The surface our binder covers is a stretch of beta sheet, with exposed valine and phenylalanine side chains, a lysine and an arginine nearby, and a border of loops and a helix. It belongs to a TIGR03067 domain-containing protein from unclassified Verrucomicrobiota.

Here is the target: MKTQFLMIAAVGQLLAACNRQAPMPKTDLDRLQGTWNLVAAFQDGKPLPADKVKQTTIVFKGDTFRFPGSAEYATSKEGTIKLDENKTPKEMDAISTEKEVMLGIYRVEENGYKVCFAPAGKPRPTEFSSTPGSGYILQSWQRQNPQ

And here is the 64-residue minibinder we start from: SVEELERRGMTWETLAELMEMIEETEDEEELERLLDYAERTAKEYPDEFPELKNYVDYYRKKMQ

Predicted starting complex, target first:
Amino acid sequence: MKTQFLMIAAVGQLLAACNRQAPMPKTDLDRLQGTWNLVAAFQDGKPLPADKVKQTTIVFKGDTFRFPGSAEYATSKEGTIKLDENKTPKEMDAISTEKEVMLGIYRVEENGYKVCFAPAGKPRPTEFSSTPGSGYILQSWQRQNPQ
Amino acid sequence: SVEELERRGMTWETLAELMEMIEETEDEEELERLLDYAERTAKEYPDEFPELKNYVDYYRKKMQ
């Protein structure tokens, strides 16, 4: 048994080395994974107050998002996203569990991301702005444990 | 303080601190200094911190 375990371990290490491939380029969905703290939010030109901002986090796991705890800011506590990295600005759709779709744009970096969403039924924004009367939702997020 | 924020420069962390200070300050003179800093930063880095213009526009309108 000891010799068999050594052979299995050696084969496993060799297979891992032989199976090593160049990693696929990191996607924006990969960059979004994890937990983020809200830095600032506007809806229809009005900021979310600082005490609510401090209480708000979002978790991405795969293509799903979730707001843990109670966040008065969020109209839906969970849903899915769809990204298109090949647009300018890059596009994000947020789909609630009630199947409402908010069309948006985004930008993501290692430790920060920003989004601007139209309310359901309105056209996708073309810039990261939320003015009175627009209904647009502008959000800035920081990674909870930055690297 | 606004002087500390300016020395550290605008980052994701100092953005959050600036928003909190603007919301919480009761001193009109200090609020104006914070908004001036936010406005200068928004003009200098319009692509990095687009939310700053939204913030400045809202709070300056609210003051008047």
């Amino acid at each position: 048994m000891k010799t068999q375990f050594l052979m299995i371990a050696a084969v496993g290490q060799l297979l891992a080395a032989c199976n090593r491939q160049a990693p696929m380029p990191k996607t924006d969905l990969d960059r979004l994974q994890g937990t983020w703290n809200l830095v600032a939010a506007f809806q229809d030109g009005k900021p979310l107050p600082a005490d609510k901002v401090k209480q708000t986090t979002i978790v991405f796991k795969g293509d799903t998002f979730r707001f843990p705890g109670s966040a008065e800011y969020a109209t839906s506590k969970e849903g899915t996203i769809k990204l298109d990295e090949n647009k300018t600005p890059k596009e994000m759709d947020a789909i609630s569990t009630e199947k409402e779709v908010m069309l948006g744009i985004y930008r993501v970096e290692e430790n920060g991301y920003k989004v601007c969403f139209a309310p359901a039924g309105k056209p996708r924004p073309t810039e990261f702005s939320s003015t009175p009367g627009s209904g647009y939702i502008l959000q800035s997020w920081q990674r909870q444990n930055p690297q | 303080s606004v002087e500390e924020l300016e020395r550290r420069g605008m980052t994701w962390e100092t953005l959050a601190e600036l928003m909190e200070m603007i919301e919480e300050t009761e001193d009109e003179e200090e609020l104006e200094r914070l908004l001036d800093y936010a406005e200068r930063t928004a003009k200098e880095y319009p692509d990095e911190f687009p939310e700053l213009k939204n913030y400045v526009d809202y709070y300056r309108k609210k003051m008047q």

The binder lays helix 2 against target V39 and helix 4 against target F42, while the loop before helix 4 meets target R107 and K114. Every structure and outcome here comes from computation, with no experiment behind it. We compare each mutant with the reference, meaning the best design so far.

We begin with N54V, and the prediction for target binding is strongly favorable. On helix 4, the asparagine rests against target F42 and hydrogen bonds to the backbone of target S130. Valine gives up that bond and nestles among target F42, G45 and S130. Elsewhere, binder E51 gains contact with F42, and binder E24 loses its salt bridge to target K54. A nonpolar side chain probably suits the aromatic ring better than an amide does. This mutant becomes the reference.

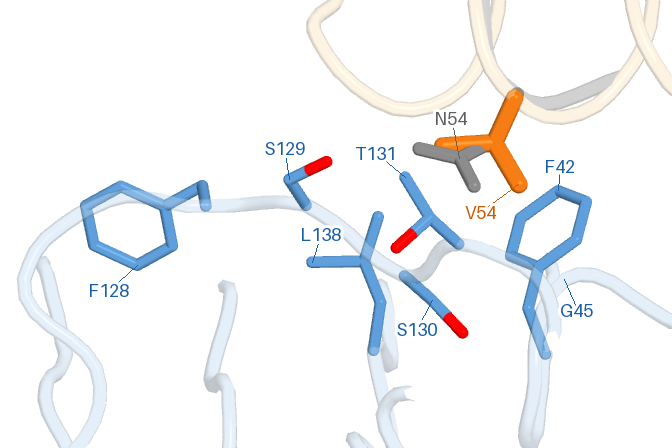
N54V beside target F42, G45 and S130, with the old side chain gray, the new one orange and target residues blue. In every panel, a dashed line is a polar contact in that particular model; some don't hold up in repeat predictions, and the text doesn't count them.

P50E in the binder is predicted to weaken binding. Proline, at the start of helix 4, lies against target K114 and F128. Glutamate still touches F128 and forms a salt bridge with K114, but that may not repay the loss of a rigid, nonpolar ring. We keep proline.

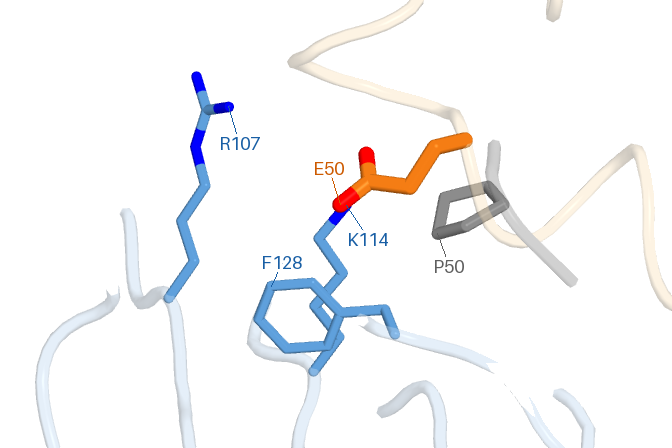
P50E with target R107, K114 and F128.

With W12L, the modelled association with the target seems to improve greatly. The tryptophan on helix 2 spreads across target G112 to K114 and S140 to Q142, whereas leucine touches just V39 and Q142. Meanwhile, binder M19 comes into contact with target F42. Perhaps the bulky ring keeps the rest of the binder from settling. L12 joins V54 in the reference.

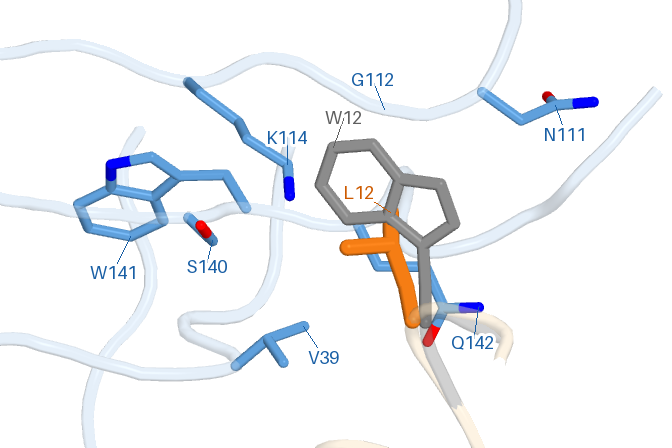
W12L among target V39, G112, K114, W141 and Q142.

Consider V54T. Relative to the reference, predicted affinity is sharply lowered. Threonine has nearly the shape of valine, touches the same target residues, and restores the hydrogen bond to the target S130 backbone. So both polar residues seen here make that bond, and both fare far worse than valine. The likely lesson is that the bond does not cover the cost of taking a polar group out of water beside target F42. Valine stays.

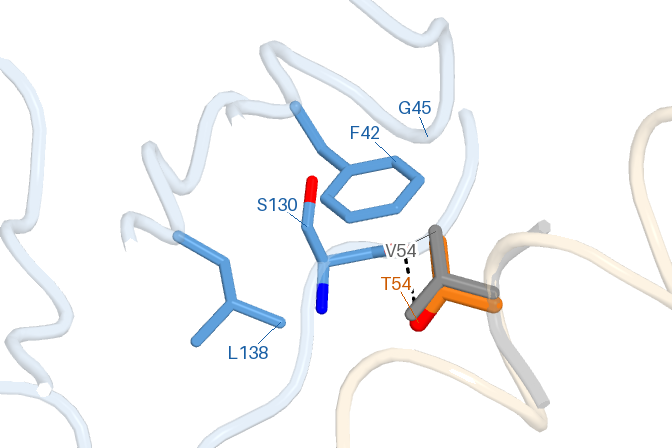
V54T against target F42, G45, S130 and L138.

The computed grip of the E48Q mutant neither tightens nor loosens. This loop residue makes a backbone hydrogen bond to target K114, and glutamine preserves it. The negative charge therefore looks dispensable, and the reference keeps E48.

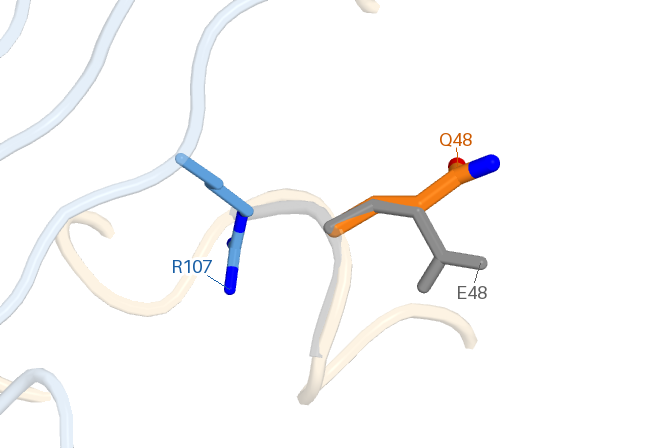
E48Q near target R107.

For E13S, the prediction is no effect on target binding. The glutamate on helix 2 only grazes target Q142, while serine hydrogen bonds to it. Such a bond may be worth little more than the bonds to water it replaces. We leave this mutation behind.

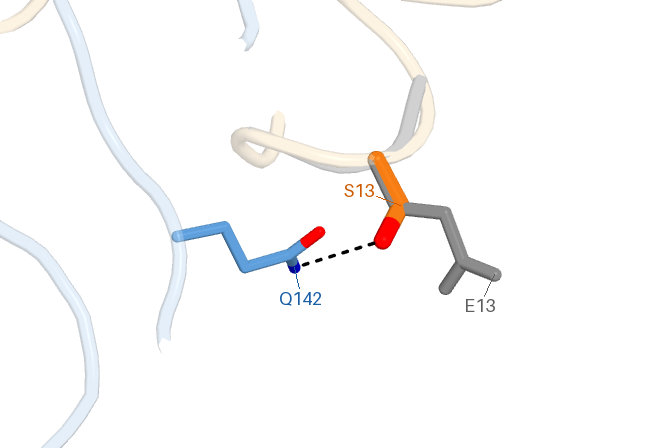
E13S beside target Q142.

Y55L in the binder is expected to strengthen binding. The tyrosine on helix 4 leans on target F42 and P47, and leucine keeps only the F42 contact. The gain comes even though binder E23 now sits near the like-charged target D51. A smaller, wholly nonpolar side chain may fit better against F42, though the contacts alone do not settle it. We carry L55 forward.

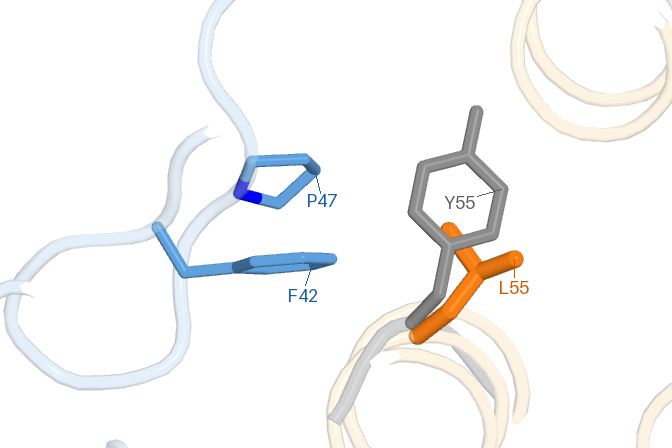
Y55L with target F42 and P47.

With L15M, the association seems to hold in the model. Leucine on helix 2 sits against target V39, and methionine brushes lightly past V39, A40 and S140. It apparently supplies enough nonpolar bulk to stand in, but brings no advantage, so leucine remains.

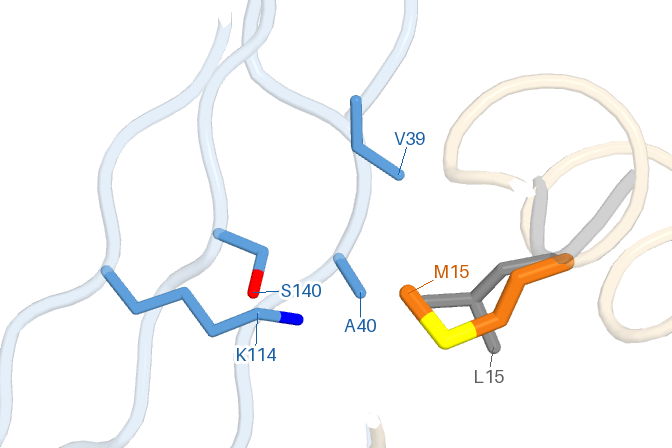
L15M among target V39, A40, K114 and S140.

Now consider L15N. Against the reference, computed affinity falls a long way. Asparagine loses the hold on target V39 and finds no lasting contact of its own. Binder A16 reaches V39 instead, but binder L12 lets go of target V39 and Q142, and binder E20 leaves target A50. Since methionine is tolerated, we can infer that a hydrophobic residue here helps seat helix 2. We retain leucine.

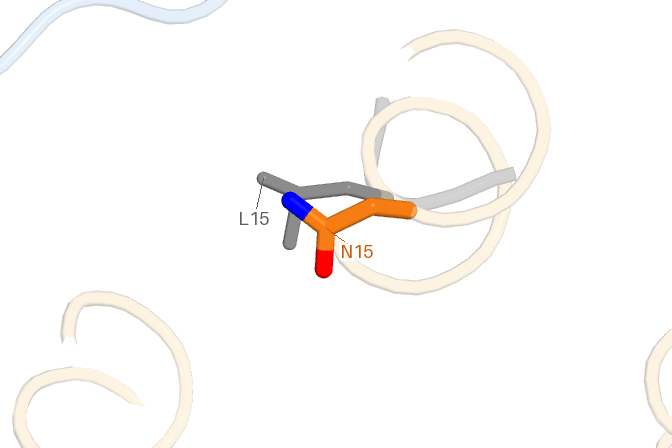
L15N, with the old binder laid onto the new pose and no target residue near enough to draw.

The predicted grip of the F49N mutant is about the same. This loop phenylalanine only skims target K114, and asparagine makes no steady contact. Around K114, binder P50 gains a contact while binder E48 loses its hydrogen bond and E51 its packing, with little net effect. F49 stays in the reference.

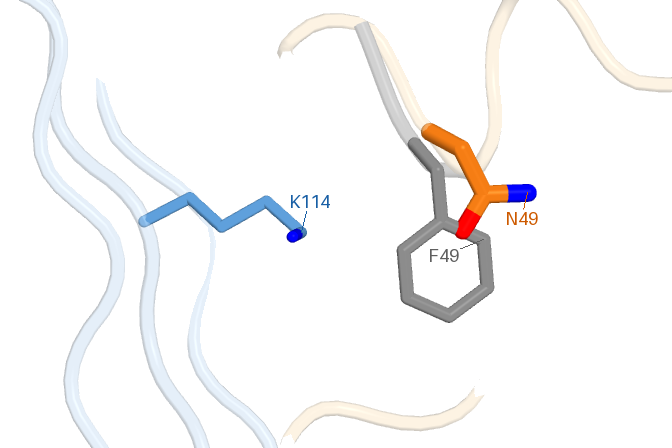
F49N near target K114.

For D47W, the computed verdict is no effect. Tryptophan keeps the loop's backbone hydrogen bond to target R107 and also lies against that arginine. Aromatic rings often pair well with arginine, but here the added contact may merely offset the lost negative charge. We stay with aspartate.

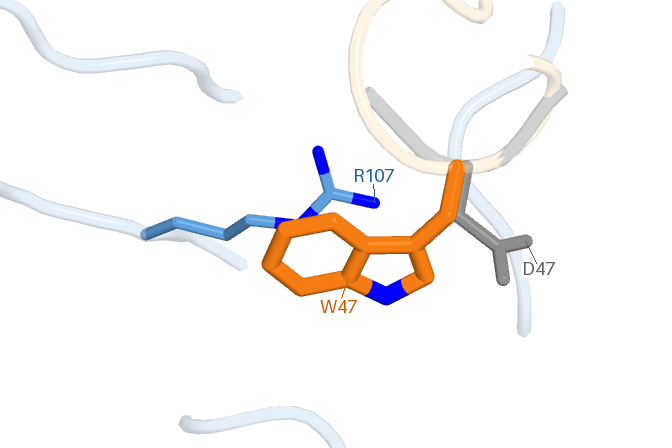
D47W beside target R107.

E48D in the binder is predicted to leave binding as it is. With the shorter acid, the backbone hydrogen bond to target K114 persists and another forms to target R107. Glutamate, glutamine and aspartate all fare alike, which suggests that the backbone matters more here than the side chain. The reference is unchanged.

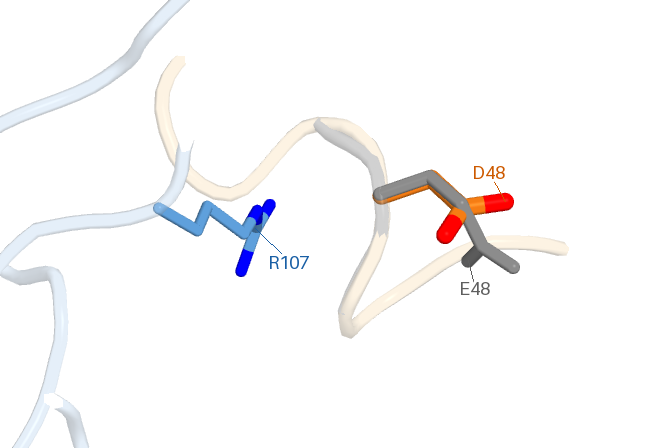
E48D with target R107.

With L12S, the modelled association appears to hold. Serine touches target V39 and Q142 just as leucine does, despite being small and polar. That sharpens our reading of W12L: the benefit probably comes from removing tryptophan's bulk, with leucine's hydrophobicity adding little. We continue with leucine.

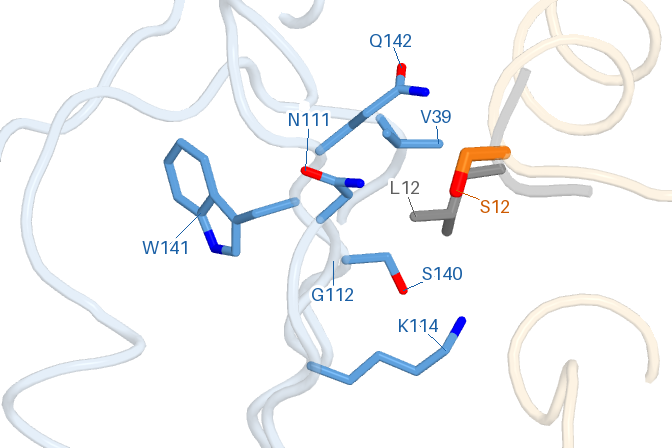
L12S among target V39, G112, K114 and Q142.

Take E13D. Relative to the reference, expected affinity is neither raised nor lowered. Like serine, aspartate turns a glancing contact with target Q142 into a hydrogen bond, and again the bond seems to buy nothing. E13 remains.

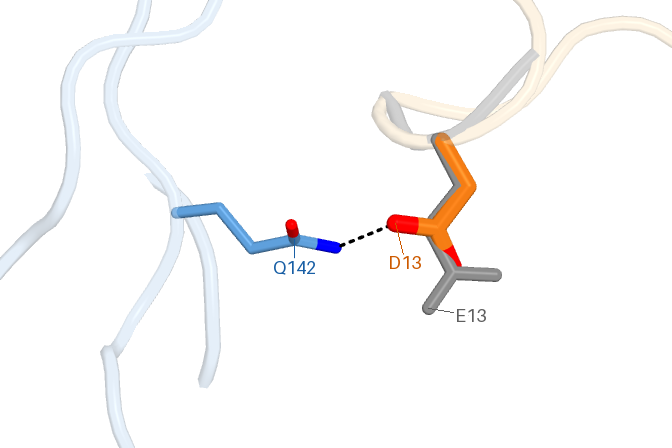
E13D next to target Q142.

The modelled grip of the E51D mutant is no tighter and no looser. On helix 4, glutamate touches target F42, forms a salt bridge with K114 and hydrogen bonds to S140. Aspartate keeps all of these. It no longer packs against target K114, but binder P50 takes up that contact. Either acid appears to serve, and we keep glutamate.

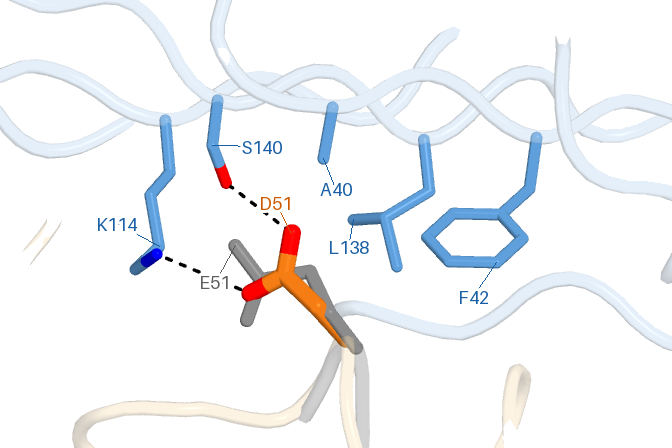
E51D with target F42, K114 and S140.

For M19V, the predicted effect on target binding is negligible. Methionine reaches from helix 2 to target A40 and F42. Valine scarcely reaches A40, and binder L12 also slips off target V39. The contacts do not explain why these losses cost so little. Methionine stays.

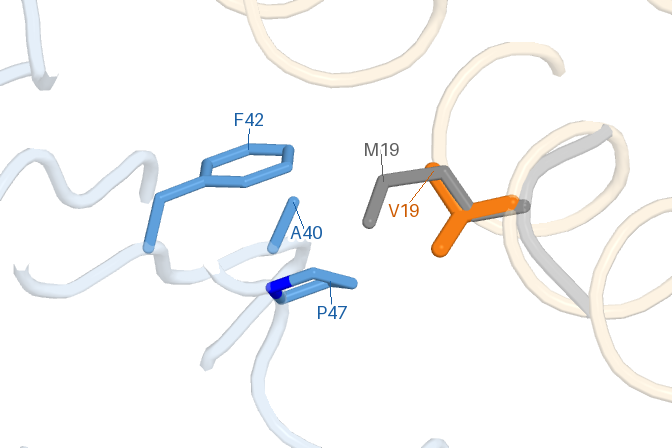
M19V near target A40, F42 and P47.

The best design overall is therefore W12L/N54V/Y55L. It is predicted to bind far better than the starting design, and its interface is modelled with confidence.

Here is its sequence: SVEELERRGMTLETLAELMEMIEETEDEEELERLLDYAERTAKEYPDEFPELKVLVDYYRKKMQ

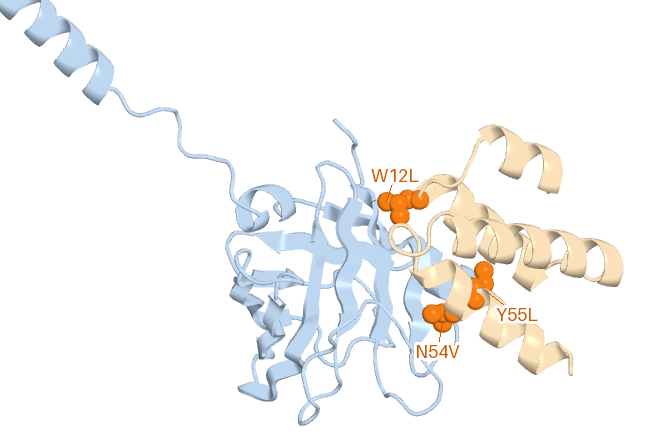
The whole final complex, with the target pale blue, the binder pale orange and the W12L/N54V/Y55L side chains as orange spheres.

So what does this target want from a binder? The predictions favor aliphatic side chains on its exposed hydrophobic residues: valine at binder position 54 and leucine at 55 against target F42, and leucine or methionine at binder position 15 by target V39. They prefer proline to glutamate at binder position 50, beside target F128, and a modest side chain, leucine or serine, at binder position 12.

Around that core, either acid at binder position 51 pairs with target K114 and S140, although no mutant tests removing the charge. Binder positions 47 and 48 make backbone hydrogen bonds to target R107 and K114, and they tolerate the substitutions tried, as do binder positions 13, 19 and 49.

The predictions warn against a polar side chain at binder position 54 or 15, and against tryptophan at 12. They also give us little reason to chase extra hydrogen bonds or salt bridges, because on this surface a good nonpolar fit appears to count for more.